# Tuning a nanobody against an LSM domain protein

The starting design was a 126-residue nanobody directed at an LSM domain protein from Eubacteriales. Every structure and binding outcome here was computed rather than measured.

Target sequence: MVNIWDFANSSIVKLRTIEGNEYKGKVVCVDDAEEDEEVTEDSITIDVKGKYIGFNQSEIEIIEEVK

Starting nanobody, numbered sequentially along its chain: QVQLQESGGGLVAAGGSLRLSCAASGNSRRLSVMGWYRQAPGKERELVASISRLGVTNYADSVKGRFTISRDNAKNTVYLAMASLKPEDTAVYYCAAIRPHIRIFPPDDPAAYNYWGQGTQVTVSS

Predicted structure:
């Protein structure tokens, strides 16, 4: 299982979702889950060509740092 | 429930400097992105600068090199240091923030932001 917190200091990542969609972008934020909120998973947000897209930990099949 | 409170606005001569602050209160430790928008009379609200919890910044072209956004995560406070101010910078400046785990539009789209302050007036005299 990937751990998105390993990428909090990464500049650019490549990410594939469990549904097979692929994204490449700059890491904007990594956030922890909060029990008193509707969202119960840690998440990573990346900048894909000017759009910030968030992914829950469970949506991510593969994440890799790009040199 | 998050409340944003701006401070630091005012009247300044062209070429001068101001520093805006925005403190977040309430359940505020989970603000992924904070930023500043401005709205001049007769114009639409536009992004000035944004900063993520990790320190990733975005600036409007019109302020690059003159304005610096920074953030103190322990205080949930964002700052905008404004230098070399021009009359064209005159506007109401709004603090804004995005919660985690929300699908996010571009950082320069005001619809992406969940929370807004009441605004602080910055007036730059010629």
């Amino acid at each position: 299982m990937v751990n998105i917190w390993d990428f909090a200091n990464s500049s650019i990542v490549k990410l594939r979702t469990i549904e097979g969609n692929e994204y490449k972008g700059k890491v904007v934020c990594v956030d922890d889950a909060e029990e008193d909120e509707e969202v119960t998973e840690d998440s990573i947000t990346i900048d894909v060509k000017g759009k910030y897209i968030g992914f829950n930990q469970s949506e991510i099949e593969i994440i890799e740092e790009v040199k | 429930q998050v409340q944003l409170q701006e401070s630091g606005g005012g009247l300044v001569a062209a070429g001068g400097s101001l520093r805006l602050s925005c403190a977040a209160s309430g359940n505020s430790r989970r603000l992924s992105v904070m930023g500043w928008y401005r709205q001049a009379p007769g114009k639409e609200r536009e992004l000035v600068a944004s900063i993520s919890r990790l320190g990733v910044t975005n600036y409007a072209d019109s302020v690059k090199g003159r304005f610096t956004i920074s953030r103190d995560n322990a205080k949930n406070t964002v700052y905008l240091a404004m230098a070399s101010l021009k009359p064209e910078d005159t506007a109401v400046y709004y603090c804004a923030a995005i919660r985690p785990h929300i699908r996010i539009f571009p950082p320069d789209d005001p619809a992406a932001y969940n929370y807004w302050g009441q605004g602080t007036q910055v007036t730059v005299s010629s």

The nanobody lay across the target's strands. CDR2 covered the target's Val28 to Asp31, CDR1 reached its Asp31, Glu34 and Tyr52, and CDR3 met its Asp31, Glu37, Tyr52 and Glu59. Each round mutated the baseline, the best nanobody so far, and was judged against it.

## Round 1

CDR2 received tyrosine in place of Arg53 and phenylalanine in place of Leu54. The arginine had salt-bridged the target's Asp31, while the leucine rested against its Ala8, Val28 and Cys29. Predicted affinity was lower, and the baseline stayed. No reliable pose emerged, so lost charge and added bulk were both possible causes.

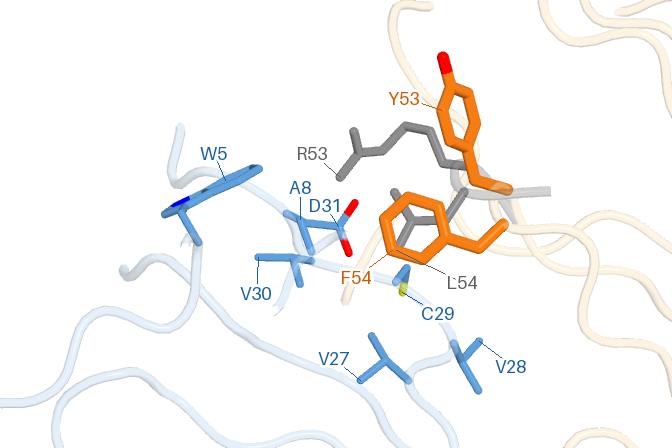
Tyr53 and Phe54 near the target's Val28 to Asp31, with old side chains gray, new ones orange and target residues blue. Only one of the repeated predictions is pictured each time, with dashes for its possible hydrogen bonds; a bond that most other predictions lack is treated as absent in the text.

## Round 2

Methionine went in place of CDR1's Ser32, which had hydrogen-bonded to the target's Asp31. This better predicted binder became the baseline. Methionine lay against the target's Cys29 and Thr45, suggesting that nonpolar contact was worth more here than the hydrogen bond. The binder's Asn58 also gained a hydrogen bond to the target's Tyr52.

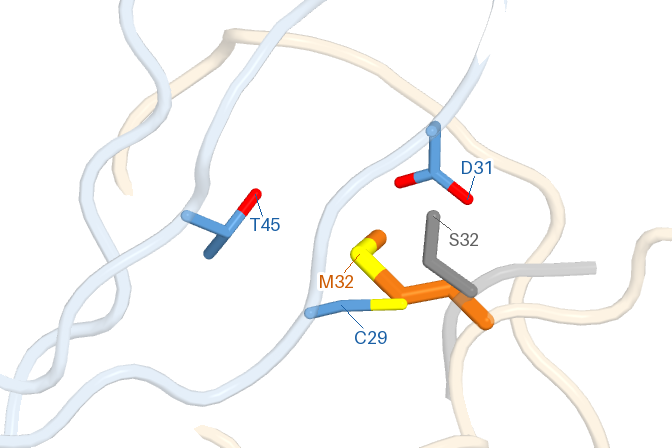
Methionine in place of Ser32, with the target's Cys29, Asp31 and Thr45.

## Round 3

In CDR3, tryptophan was tried in place of Ile102, which sat against the target's Gly54 and Asn56. Predicted affinity fell, and isoleucine was kept. The ring only grazed those residues and the target's Val39, perhaps being too large to settle there.

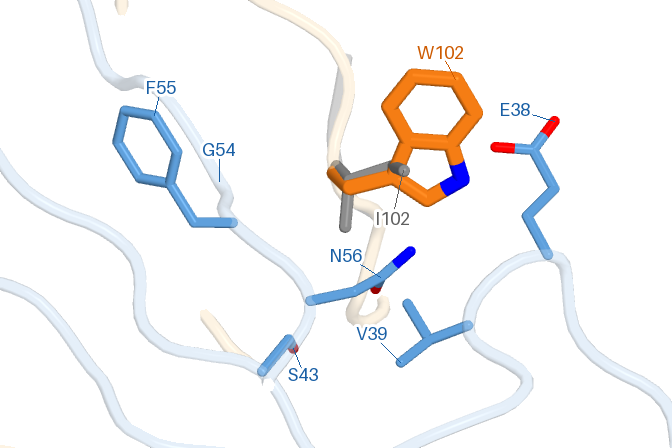
Tryptophan in place of Ile102, near the target's Val39, Gly54 and Asn56.

## Round 4

This round put serine in place of CDR1's Arg30 and glutamate in place of CDR3's Pro107. The arginine had salt-bridged the target's Asp32 and Glu34, and the proline had touched its Tyr52. The result, a far poorer predicted binder, was discarded. The model could not place it reliably. Both mutations made the nanobody more negative, which plausibly suited this acidic target badly.

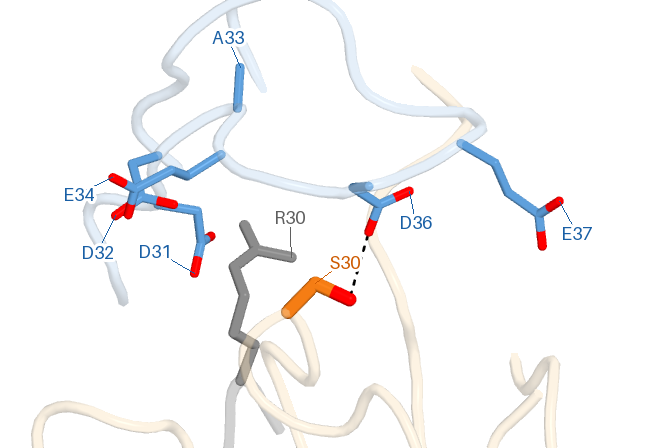
Serine in place of Arg30, near the target's Asp32 and Glu34.

## Round 5

Leucine was tested in place of Ile102, still beside the target's Gly54 and Asn56. Predicted affinity was about the same, and the baseline stood. Leucine contacted the target's Gly54 and Phe55, apparently a fair exchange between similarly sized side chains.

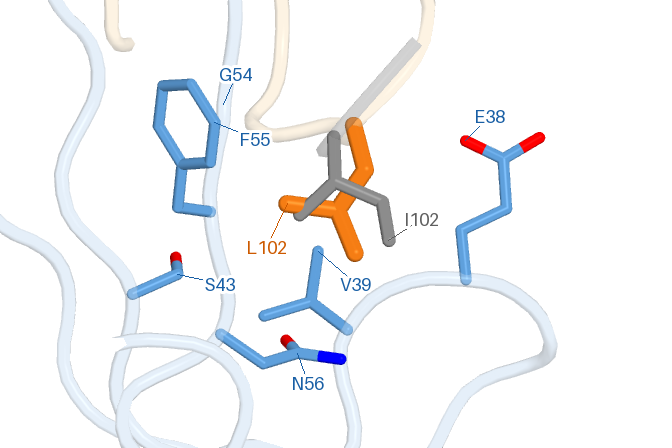
Leucine in place of Ile102, with the target's Gly54, Phe55 and Asn56.

## Round 6

CDR3 took arginine in place of Pro106, which had only brushed the target's Gly50 and Lys51. Predicted affinity was higher, and the mutation was carried forward. Arginine lay against the target's Lys51 despite their shared charge. The binder's Arg103 gained hydrogen bonds to the target's Gly54 backbone and a salt bridge to its Glu59, while Ile102 left its former partners. Removing the rigid proline may have let the loop reseat.

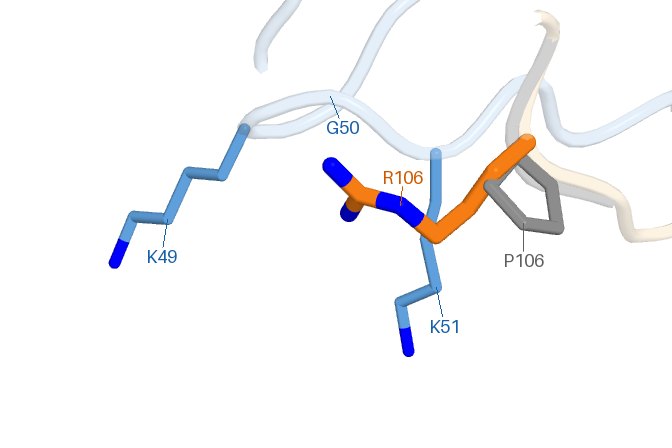
Arginine in place of Pro106, beside the target's Lys49, Gly50 and Lys51.

## Round 7

CDR1 received phenylalanine in place of Arg29, which had no stable target contact, and alanine in place of Met32, which touched the target's Cys29 and Thr45. Together they made a better predicted binder and the new baseline. Phenylalanine rested on the target's Glu35, and alanine just reached its Cys29. The binder's Arg30 lost its hold on the target's Asp32 and Glu34, but Pro100 and His101 gained contacts with the target's Asp31. The loops seemed to have resettled, though neither mutation could be credited alone.

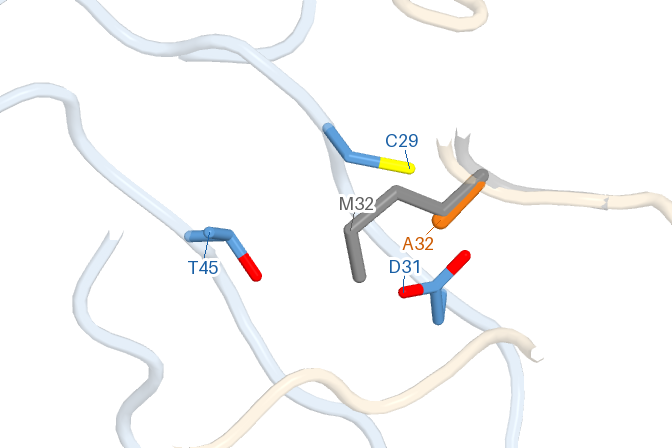
Alanine in place of Met32, with the target's Cys29, Asp31 and Thr45.

## Round 8

Glutamine was put in place of Arg53, which touched the target's Cys29, hydrogen-bonded to its Val30 backbone and salt-bridged its Asp31. Predicted affinity dropped, so arginine remained. Glutamine kept all three partners but offered the aspartate only a hydrogen bond, suggesting that the charge mattered.

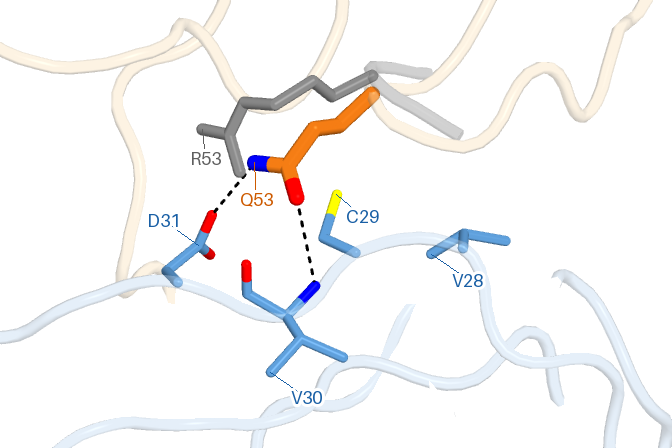
Glutamine in place of Arg53, facing the target's Cys29, Val30 and Asp31.

## Round 9

Glutamine in place of Arg53 was paired with alanine in place of Ser52, whose hydroxyl had bonded to the target's Val28 backbone. The pair gave a poorer predicted binder and was set aside. Alanine still touched the valine, without the hydrogen bond. The missing salt bridge could again have explained the decline.

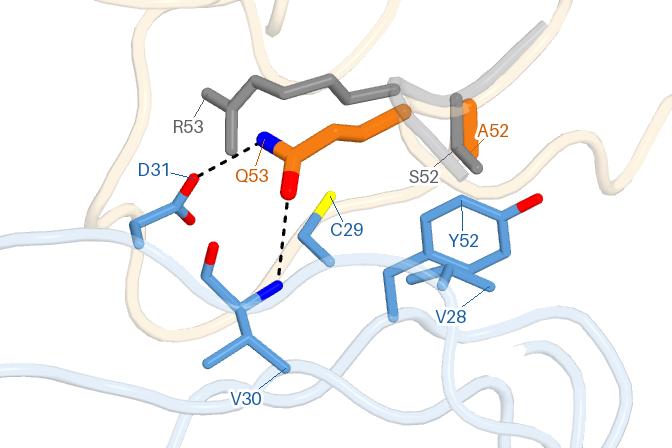
Gln53 and Ala52 in the binder, near the target's Val28 to Asp31.

## Round 10

Alanine in place of Ser52, the partner of the target's Val28, now came with tyrosine in place of CDR3's Phe105, which met the target's Tyr52 through backbone bonding and packing. Predicted affinity was essentially unchanged, and neither was adopted. Tyrosine preserved both interactions. The serine's hydrogen bond looked dispensable, perhaps offset by a new backbone bond between the binder's Leu54 and the target's Val28.

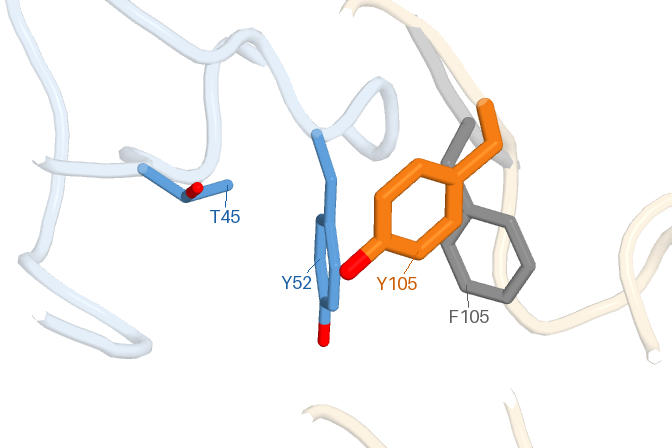
Tyrosine in place of Phe105, with the target's Thr45 and Tyr52.

## Round 11

Valine was tried in place of Ile102, which by now lay against the target's Thr45. Lower predicted affinity left the baseline in place. Valine only skimmed the target's Gly54 and was probably too short to maintain the packing.

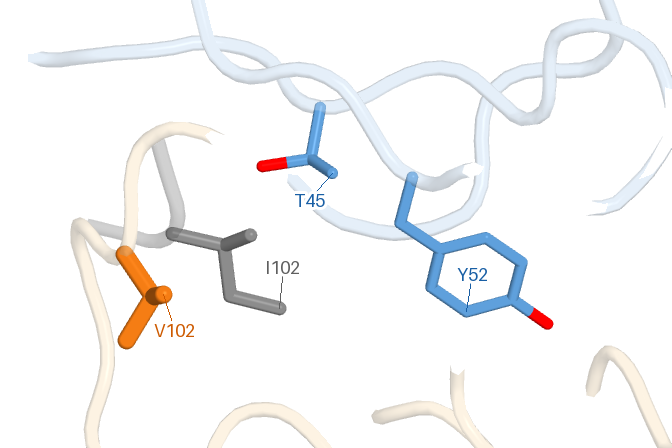
Valine in place of Ile102, near the target's Thr45 and Tyr52.

## Round 12

Histidine went in place of CDR3's Asn114, which had no consistent target contact. Predicted affinity was much lower, and asparagine stayed. Histidine made no lasting contact either. The binder's Ile102 left the target's Thr45, but the contacts did not explain so large a loss.

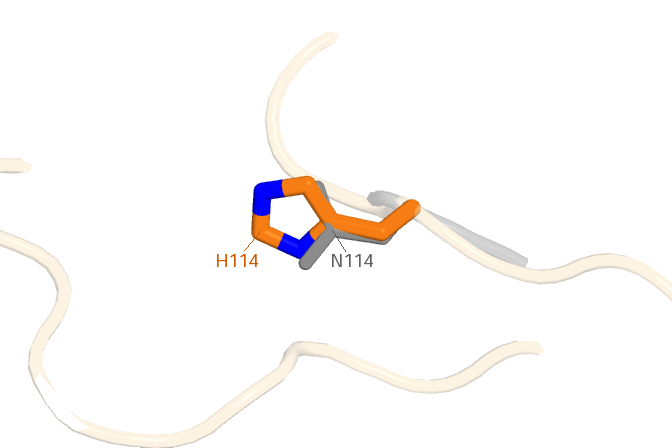
Histidine in place of Asn114, with no target residue close enough to draw.

## Round 13

Phenylalanine was tested in place of CDR3's His101. The histidine had touched the target's Asp31, Val39 and Asp42, and hydrogen-bonded to its Asp31, Ser43 and Asp32 backbone. This much poorer predicted binder was dropped. Phenylalanine lay against the target's Ser43 and Asn56 with none of those bonds, suggesting that a ring needed polar atoms here.

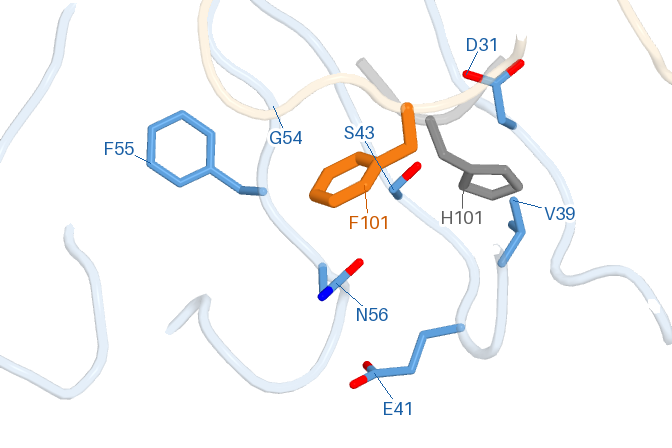
Phenylalanine in place of His101, with the target's Asp31, Ser43 and Asn56.

## Round 14

Leucine then went in place of His101, at the center of that polar network. Predicted affinity fell sharply, and histidine was retained. Leucine held no persistent target contact, supporting the inference that a hydrophobic side chain could not substitute for those hydrogen bonds.

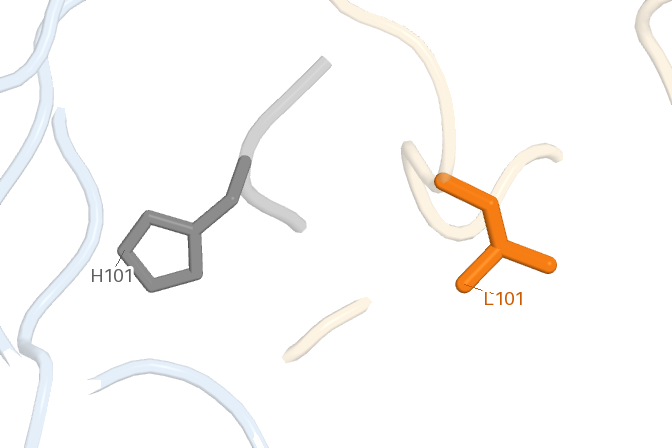
Leucine in place of His101, with the old binder laid onto the new pose and no target residue close enough to draw.

## Round 15

This round combined isoleucine in place of Leu54 with lysine in place of Arg103. The leucine had contacted the target's Ala8, Ser10 and Val27 to Cys29, and the arginine its Gly54 backbone and Glu59. Predicted affinity was lower, so both were discarded. Isoleucine lost the target's Ala8 and Ser10. Lysine kept one backbone bond and reached the target's Asn56, but formed no salt bridge. Either change in shape might have been responsible.

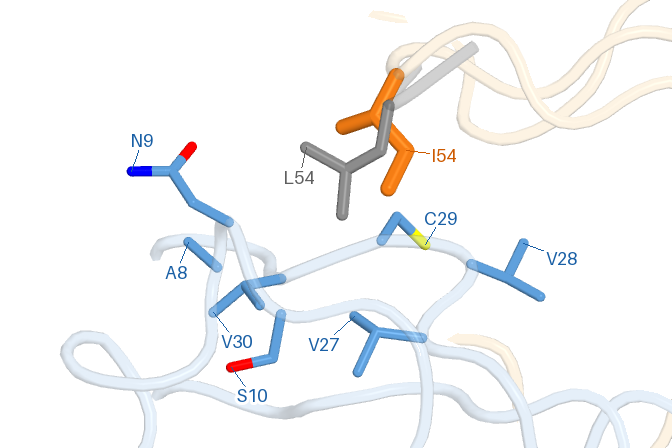
Isoleucine in place of Leu54, among the target's Ala8, Ser10 and Val27 to Cys29.

## Round 16

CDR1 took glutamate in place of Ser28 and lysine in place of Phe29. The serine had lightly touched the target's Glu35, and the phenylalanine had rested against it. The result was a far poorer predicted binder, and the baseline held. Glutamate sat near the target's Glu34, while lysine found no regular partner. Repulsion and lost packing may both have contributed.

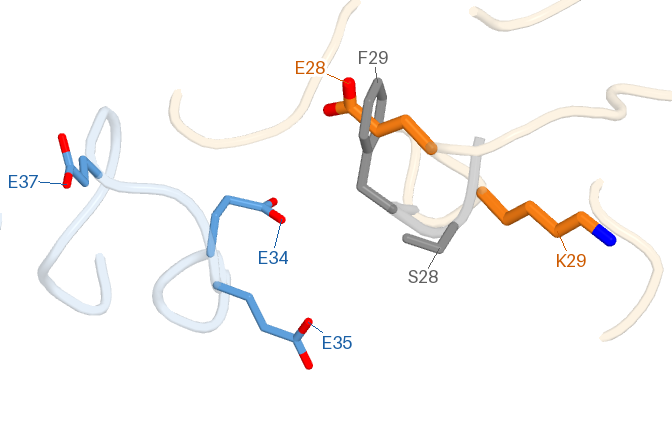
Glu28 and Lys29 in the binder, near the target's Glu34, Glu35 and Glu37.

## Round 17

Proline was restored in place of Arg106, which lay against the target's Lys51. Predicted affinity was far lower, and arginine was kept. No dependable pose was found. Earlier baselines had carried this proline, so the CDR1 mutations adopted since may have relied on the loop arrangement that arginine allowed.

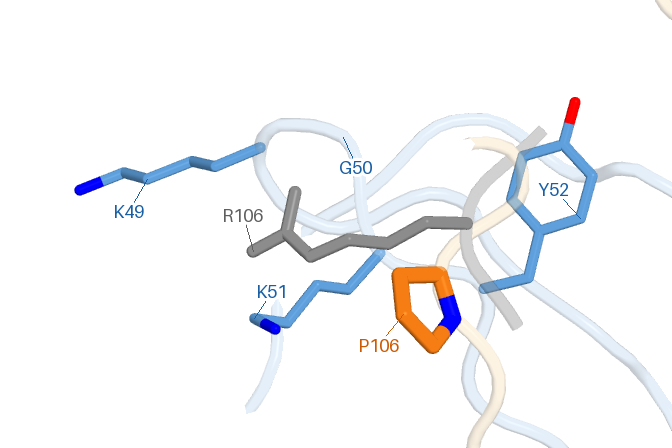
Proline in place of Arg106, near the target's Lys49 to Tyr52.

## What this target wants

The best design came from round 7, with phenylalanine in place of Arg29, alanine in place of Ser32 and arginine in place of Pro106. It was a far better predicted binder than the start, with a moderately confident modelled interface.

Final nanobody: QVQLQESGGGLVAAGGSLRLSCAASGNSFRLAVMGWYRQAPGKERELVASISRLGVTNYADSVKGRFTISRDNAKNTVYLAMASLKPEDTAVYYCAAIRPHIRIFRPDDPAAYNYWGQGTQVTVSS

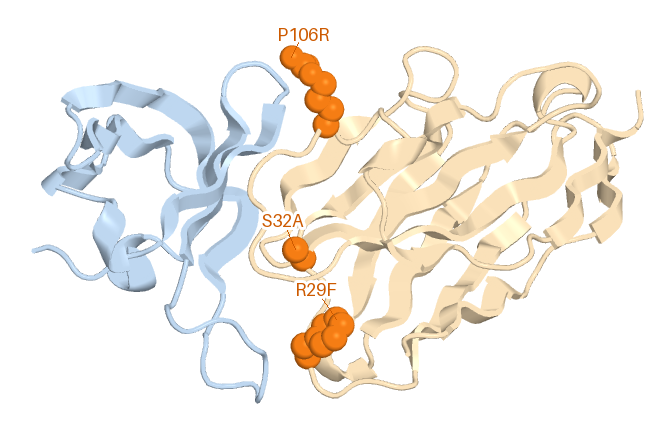
The final complex, with the target pale blue, the binder pale orange and side chains differing from the start as orange spheres.

The predictions favored a nanobody that gripped the target's Asp31 region with Arg53 and His101, supplying positive charge and polar hydrogen bonding. They favored a medium aliphatic side chain at binder position 102 and arginine over proline at 106. On evidence from paired mutations, they also favored Phe29 against the target's Glu35 together with Ala32, Leu54 on the target's Val27 to Cys29, and Arg103 reaching its Glu59. Either phenylalanine or tyrosine at binder position 105 paired with the target's Tyr52.

The predictions disfavored neutralizing the binder's Arg53, making position 101 hydrophobic, placing tryptophan or valine at 102, and combinations that introduced glutamate near this acidic surface. They also favored keeping Asn114, although it did not steadily touch the target.